The binder covers a surface built from a helix, several strands and the nearby loops of a SnoaL-like domain-containing protein, where tyrosines and leucines lie among acidic side chains. All the structures and binding effects we discuss are computed, and none has been measured.

The target: MKQFKALMRVWMAGILMVTACAAQAQSVQQNKDVVQAFFRLMFEEHQVEEAVSRYVDRQFVQHNPYLESGSAPLAEYFSLYFEQNPQASAEIKRMIAEGDLVVVHSLLKDGPEDRGQATVDIFRLTNGKIVEHWDVSQEIPENPANTNGMF

The starting minibinder: DKALLARFLKKASAVLARGTMRIMNYFLIIYAMMKKEMNEEMAGKSEEEQAKIRKKYRAVKREVFKEMDKVHEKLKAALKAAKAKKKKGGKKK

The two are predicted to dock like this:
């Protein structure tokens, strides 16, 4: 009787731990999928309002010093930008995610002849929505000191 | 508003003249300048007055971005031409 009850508790604890690990892995993958879909809509298709309305929280916290917080300033800026730069693009080179954060390392170009910039965007997600954003960028130089590229 | 547009086209030209900054970065800088000035103009105004100011600035922002793209393309062409002359001059001797 005591050995069977103890064995059942060990089994139940093992099942709960496996299901918690699977749920965490699914949540991280869901966050990566959201950011991937956001990038496609925004930077490949230039569907700014759809990208923002689907994937960005209305009151999201912005850390880029040139933009106000909230989805409305973000949508206004990119609508104006893509109107004048219809061939602008972003190419994701790698995406890393852990917990509620997704990090995107990407090549941004204003047009096809542009060397571009290396950009890192950091997104926080809650319930499948982007709720916070940081970024940094570095111009890709014409004459780099090494031949490895910036990716 | 023609006076507002002309003032921000001059500011945009000064931003572009600073050199090799990319179009997205130029656009972000001038966008931030326009938003700051709009917010200052709206301070202490009624909601109706603020709506009129936002509409005015939305129109100006679109035109400034349109003209900045034209100016940036001309600057890029001028820099490319100057670089080609420098390369030719260096090879002569």
């Amino acid at each position: 009787m005591k050995q069977f009850k103890a064995l059942m508790r060990v089994w139940m604890a093992g099942i709960l731990m496996v299901t918690a690990c699977a749920a965490q892995a699914q949540s991280v993958q869901q966050n990566k999928d959201v950011v991937q879909a956001f990038f496609r809509l925004m930077f490949e298709e230039h569907q700014v309002e759809e990208a923002v309305s689907r994937y960005v929280d209305r009151q999201f916290v912005q850390h880029n010093p040139y933009l106000e917080s909230g989805s409305a300033p973000l949508a206004e800026y990119f609508s104006l930008y893509f109107e004048q730069n219809p061939q602008a693009s972003a190419e994701i080179k790698r995406m890393i995610a852990e917990g509620d954060l997704v990090v995107v390392h990407s090549l941004l170009k204003d047009g096809p002849e542009d060397r571009g910039q290396a950009t890192v965007d950091i997104f926080r997600l809650t319930n499948g929505k982007i709720v916070e954003h940081w970024d940094v960028s570095q111009e890709i130089p014409e004459n780099p000191a090494n031949t490895n590229g910036m990716f | 508003d023609k006076a507002l547009l002309a003032r921000f086209l001059k500011k945009a030209s000064a931003v572009l003249a600073r050199g090799t900054m990319r179009i997205m970065n130029y656009f972000l800088i001038i966008y931030a300048m326009m938003k700051k000035e709009m917010n200052e103009e709206m301070a202490g105004k009624s909601e109706e007055e603020q709506a009129k100011i936002r509409k005015k600035y939305r129109a100006v922002k679109r035109e400034v971005f349109k003209e900045m793209d034209k100016v940036h393309e001309k600057l890029k062409a001028a820099l490319k031409a100057a670089k080609a002359k420098k390369k030719k001059g260096g090879k002569k001797k």

Each step makes one change to the template, meaning the best design so far.

Binder M24, in helix 2, rests against target F78, Y81 and L108 and makes a backbone hydrogen bond to Y77. Is M24D predicted to strengthen or weaken binding? To weaken it. No reliable pose emerges, probably because burying a charge among these hydrophobic groups is costly.

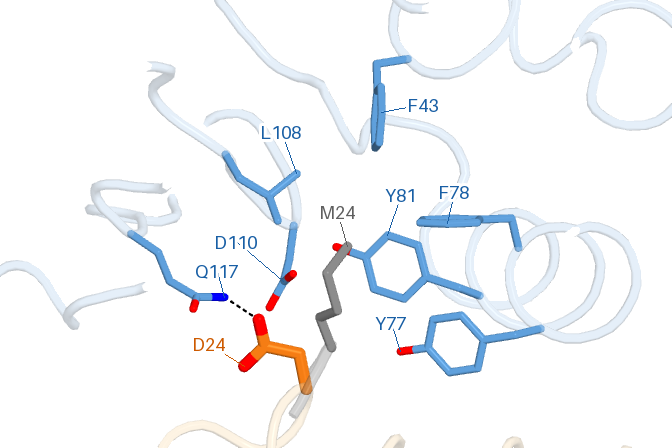
M24D near target Y77, F78, Y81 and L108, with the old side chain gray, the new one orange and target residues blue. Throughout, dashed lines are the polar contacts of just the one model drawn; the text goes by what most predictions agree on, which may be fewer bonds.

Binder K83, in helix 3, forms a salt bridge with target E142. Does the binder attach better after K83E? No, it is predicted to attach about as before, so K83 stays. Like charges now sit together, and binder D69 loses target Q84. The bridge seems to matter little, perhaps because water screens it.

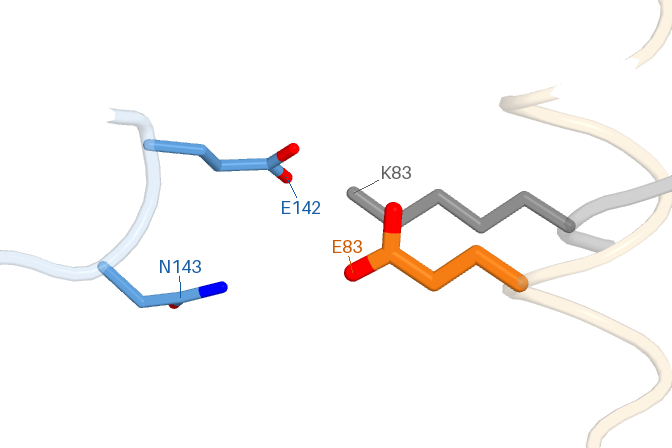
K83E beside target E142 and N143.

Binder R22, in a loop, pairs with target D110 and D114 and touches G116, Q117 and E139. Would R22V tighten or loosen the grip? Likely neither, by the prediction, and the template stands. Valine touches target D110, G116 and Q117 and makes a backbone hydrogen bond to E139, while binder M21 and N25 gain hydrogen bonds. These may offset the lost salt bridges.

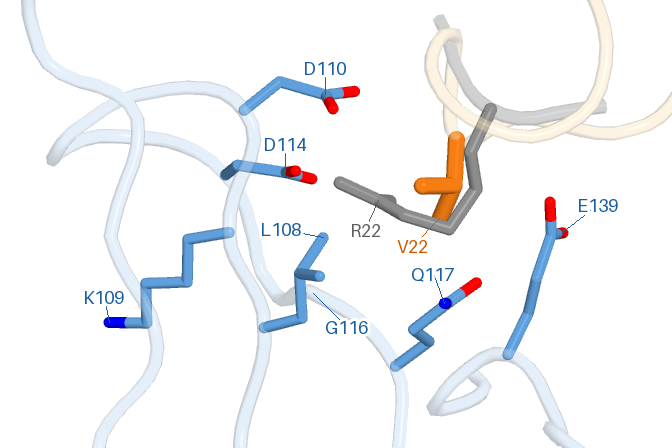
R22V with target D110, D114, G116, Q117 and E139.

Suppose a colleague thinks that R22P, which removes the same salt bridges, binds more poorly. Is that so? No, it is predicted to bind more strongly, and it becomes the template. Proline lies against target Q117, while binder D69 loses target Q84. Since valine brought no gain, the benefit may come from proline's ring stiffening the loop before helix 2.

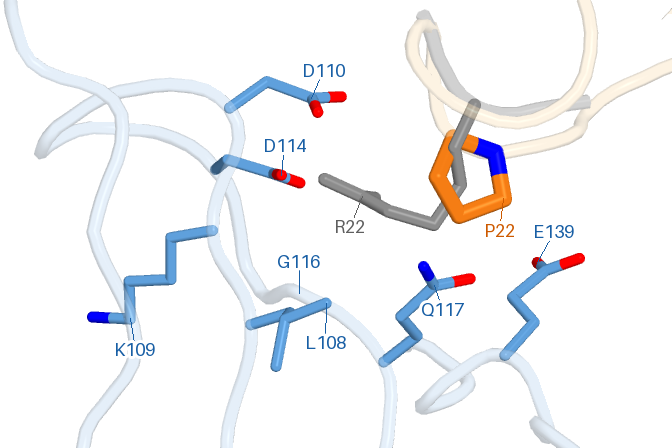
R22P with target D110, D114, G116, Q117 and E139.

Binder L28, in helix 2, nestles among target Y66, L67 and Y77. Does the L28H variant bind less or more avidly? Far less avidly, the prediction says. It finds no convincing placement, suggesting that a polar ring suits this hydrophobic patch poorly.

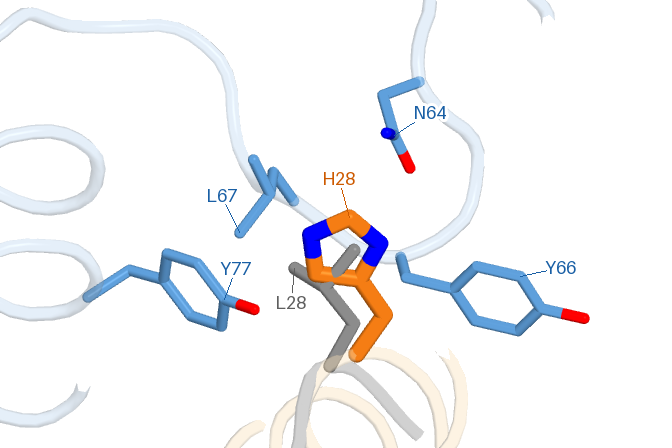
L28H among target Y66, L67 and Y77.

L28W offers those same three target residues a larger hydrophobic group. Should it strengthen or weaken binding? It is predicted to weaken it greatly. The pose is again uncertain, and tryptophan is probably too bulky for the space that leucine fills.

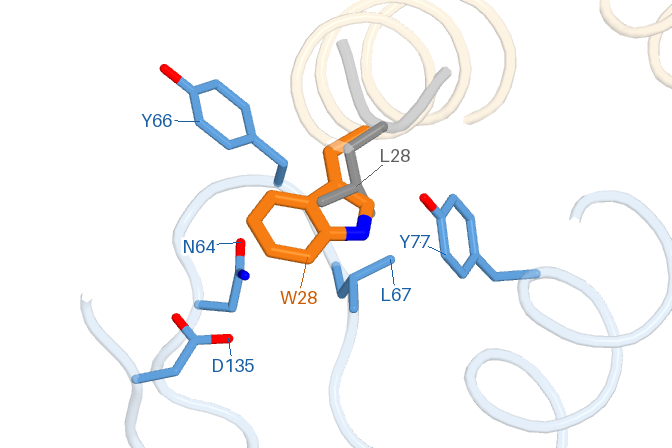
L28W among target Y66, L67, Y77 and D135.

Binder I23, early in helix 2, touches target D110 and makes a backbone hydrogen bond to it. Is attachment better after I23E? No, the modelled binder attaches less well. Glutamate still touches D110, but the hydrogen bond goes, as does the contact of binder F27 with target Q84. Repulsion between the two acids is a likely cause.

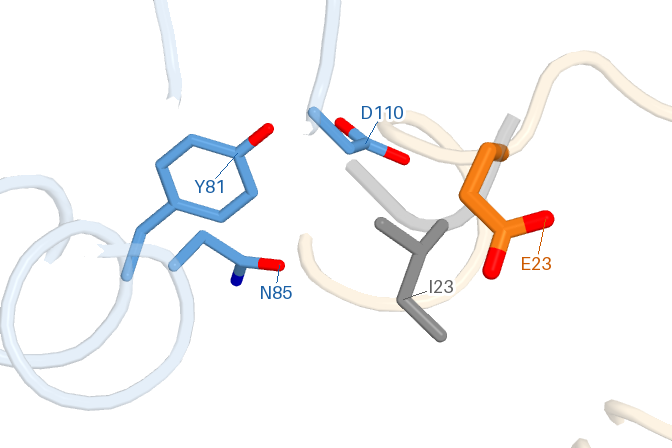
I23E near target Y81, N85 and D110.

Binder F65, in helix 3, leans on target Y77, L80 and Y81. Would F65H tighten or loosen the grip? It is expected to loosen it sharply. No dependable pose remains; presumably the smaller, more polar ring cannot replace phenylalanine on this face of the target helix.

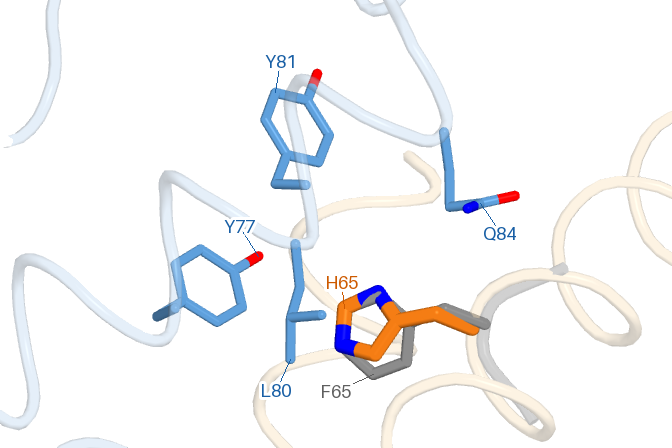
F65H facing target Y77, L80, Y81 and Q84.

L28G removes the binder side chain that meets target Y66, L67 and Y77. Does it bind more poorly, as our colleague suspects? Yes, predicted binding is far poorer, with no settled pose. Glycine probably leaves a cavity and may also destabilize the helix.

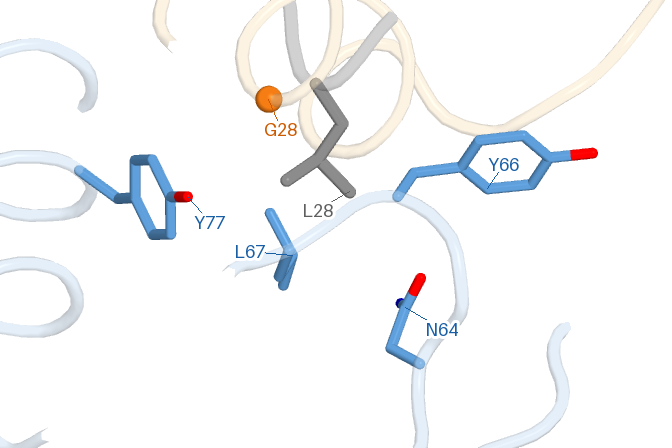
L28G among target Y66, L67 and Y77.

Binder F27, in helix 2, contacts target Y77, Y81 and Q84. Does F27M bind less or more avidly? More avidly in the prediction, so it joins R22P in the template. Methionine keeps all three partners, although binder K66 loses target Q84. The contacts do not explain the gain; a flexible chain may simply fit more comfortably.

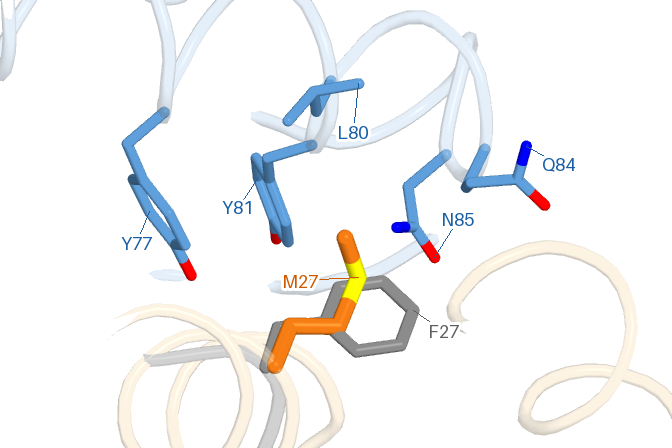
F27M against target Y77, Y81 and Q84.

L28A leaves just a methyl group where leucine meets target Y66, L67 and Y77. Is it predicted to strengthen or weaken binding? To weaken it. Alanine reaches both tyrosines but not L67. Binder R58 gains a salt bridge to target E76, and binder K66 replaces M27 against target Q84. Alanine costs less than histidine, tryptophan or glycine did, plausibly because it preserves some nonpolar contact without crowding.

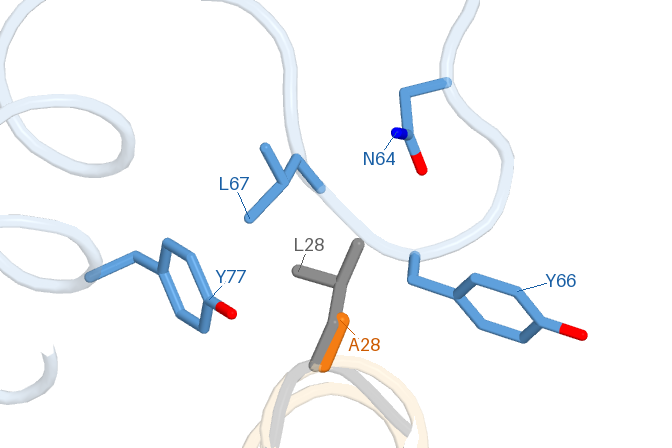
L28A among target Y66, L67 and Y77.

Binder N39, further along helix 2, hydrogen-bonds to target E68. After N39Y, does the binder attach better? No, it is predicted to attach far less well. Without a trustworthy pose the cause is unclear, but the large ring may both disrupt that bond and crowd the target loop.

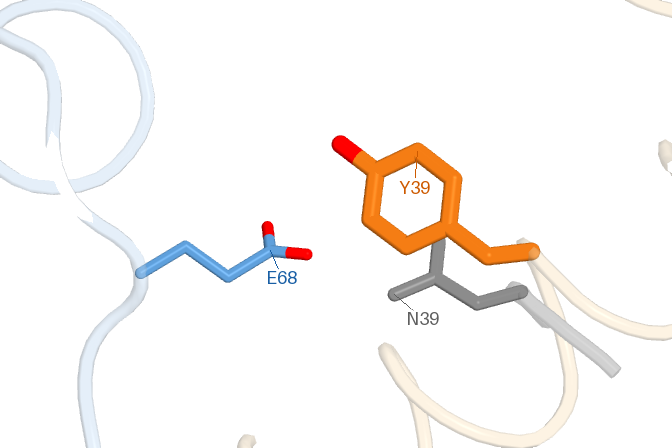
N39Y near target E68, with the variant laid onto the earlier design's pose.

Binder Y31, in helix 2, touches target L67, E76, Y77 and L80 and hydrogen-bonds to E76. Would Y31Q tighten or loosen the grip? The computed grip loosens. Glutamine retains only target Y77, and binder K35 and N39 lose their links to target E76 and E68, respectively. New contacts from binder T20 and R62 apparently cannot make up for the ring's broad reach.

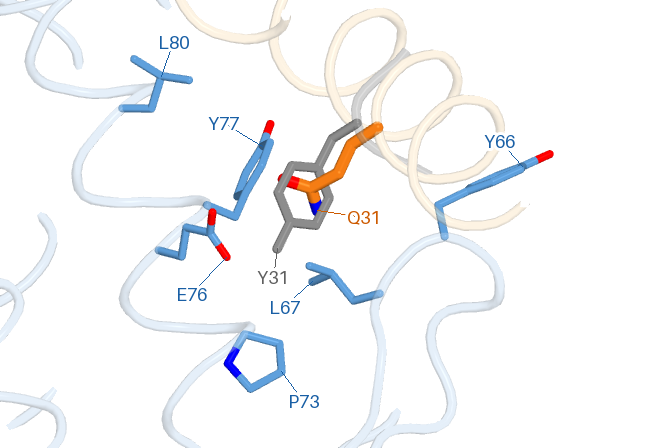
Y31Q with target L67, E76, Y77 and L80.

Binder M27 now lies against target Y77, Y81 and Q84. Is it true that M27L binds more poorly? No, predicted binding is comparable, and methionine stays. Leucine keeps the tyrosines but loses Q84. Binder K66 and D69 pick up target Q84 and N85, while binder K35 loses target E76. Either nonaromatic, hydrophobic chain seems to serve.

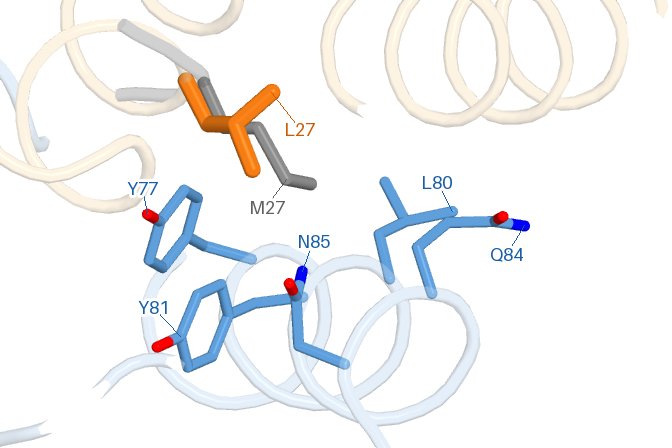
M27L against target Y77, Y81, Q84 and N85.

Y31I puts a branched hydrocarbon in place of the ring spanning target L67, E76, Y77 and L80. Is binding less or more avid? It is predicted to be much less avid, and no clear pose forms. Taken with glutamine, this suggests that the site needs tyrosine's combination of a broad ring and a polar tip.

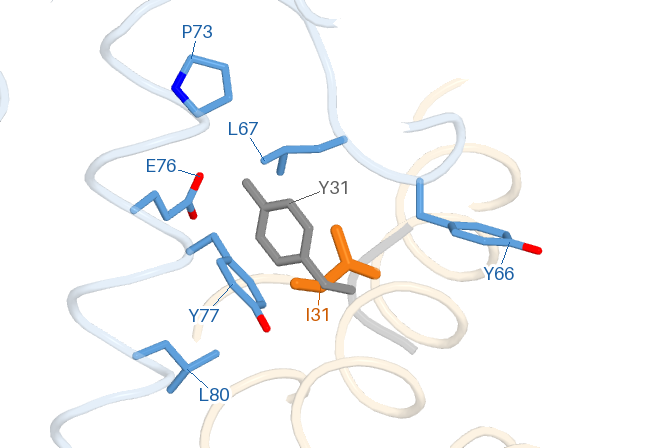
Y31I with target L67, E76, Y77 and L80.

Binder M21, in the loop, has no steady contact with the target. Will M21G strengthen or weaken binding? It is predicted to strengthen it, and the template takes the change. Glycine only grazes target E139. Binder P22 shifts from target E139 to G116, binder N25 hydrogen-bonds to target S137, and binder M27 loses target Q84. Glycine's backbone freedom may let its neighbours settle better.

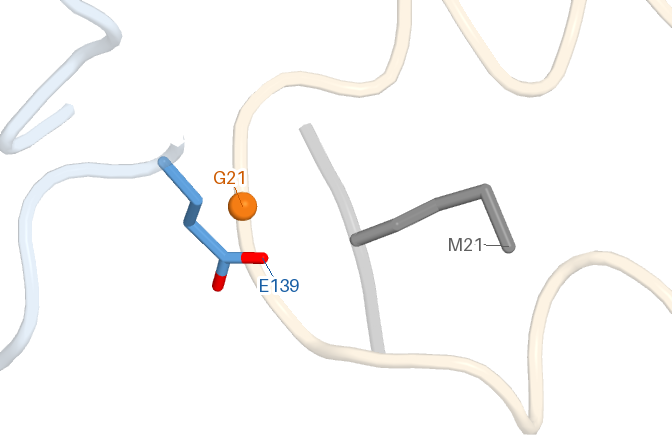
M21G near target E139, with the old binder laid onto the new pose.

F65Q replaces the binder ring on target Y77, L80 and Y81 with an amide. Does the binder attach better? No, its computed attachment is far worse, with no credible placement. As with histidine, a polar group seems a poor substitute on this hydrophobic surface.

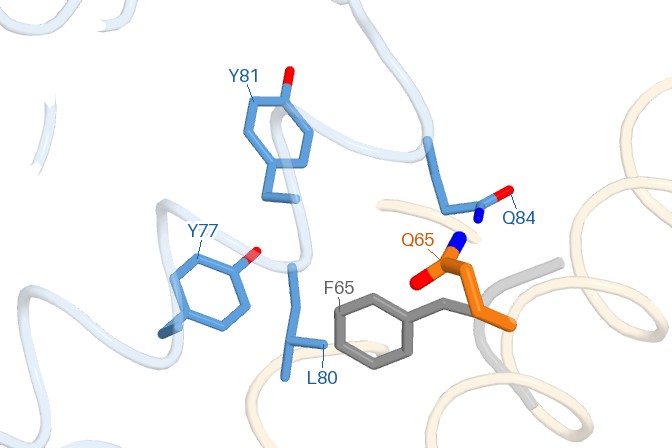
F65Q facing target Y77, L80 and Y81, with the variant laid onto the earlier design's pose.

Binder K35, in helix 2, forms a salt bridge with target E68 in this template. Would K35T tighten or loosen the grip? It is predicted to tighten it, and we keep the change. Threonine rests against E68. Binder P22, M27 and R62 gain target E139, Q84 and L80, respectively, while several contacts go, including the bond from binder N25 to target S137. A shorter chain may let the interface reseat, though no single contact explains the gain.

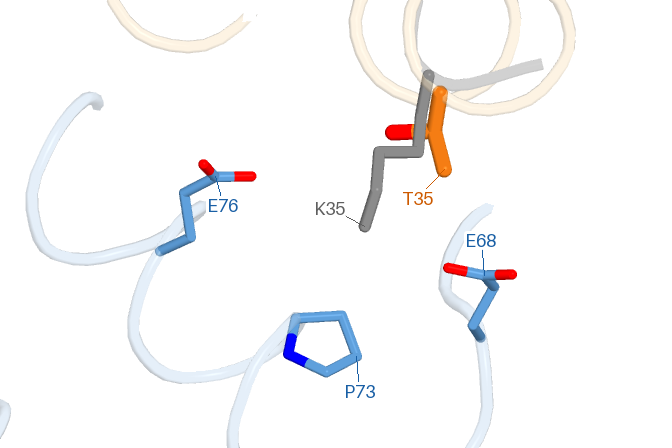
K35T beside target E68, P73 and E76.

The best design overall is M21G+R22P+F27M+K35T, which has a confidently modelled interface and is predicted to bind far better than the start.

Its sequence: DKALLARFLKKASAVLARGTGPIMNYMLIIYAMMTKEMNEEMAGKSEEEQAKIRKKYRAVKREVFKEMDKVHEKLKAALKAAKAKKKKGGKKK

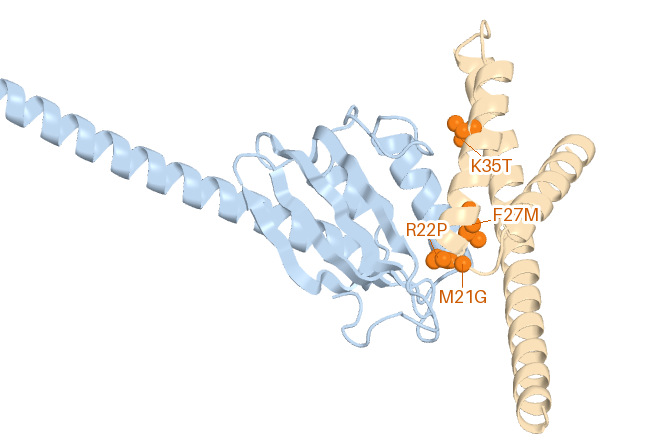
The whole final complex, with the target pale blue, the binder pale orange and the side chains that differ from the start as orange spheres.

So what does this target want from a binder? The predictions favor a hydrophobic core of binder M24, L28, Y31 and F65, covering target Y66, L67, Y77, L80 and Y81. Fit matters alongside chemistry: binder position 28 does best with leucine's medium size, 31 with a ring that can hydrogen-bond to target E76, 65 with a nonpolar ring, and 27 with methionine or leucine.

Around that core, they favor glycine and proline at binder positions 21 and 22, threonine at 35 and asparagine at 39, while the salt bridges from 22, 35 and 83 appear dispensable. They argue against acids at 23 or 24, polar replacements at 28 or 65, loss of the ring at 31, a very small residue at 28, and bulky rings at 28 or 39.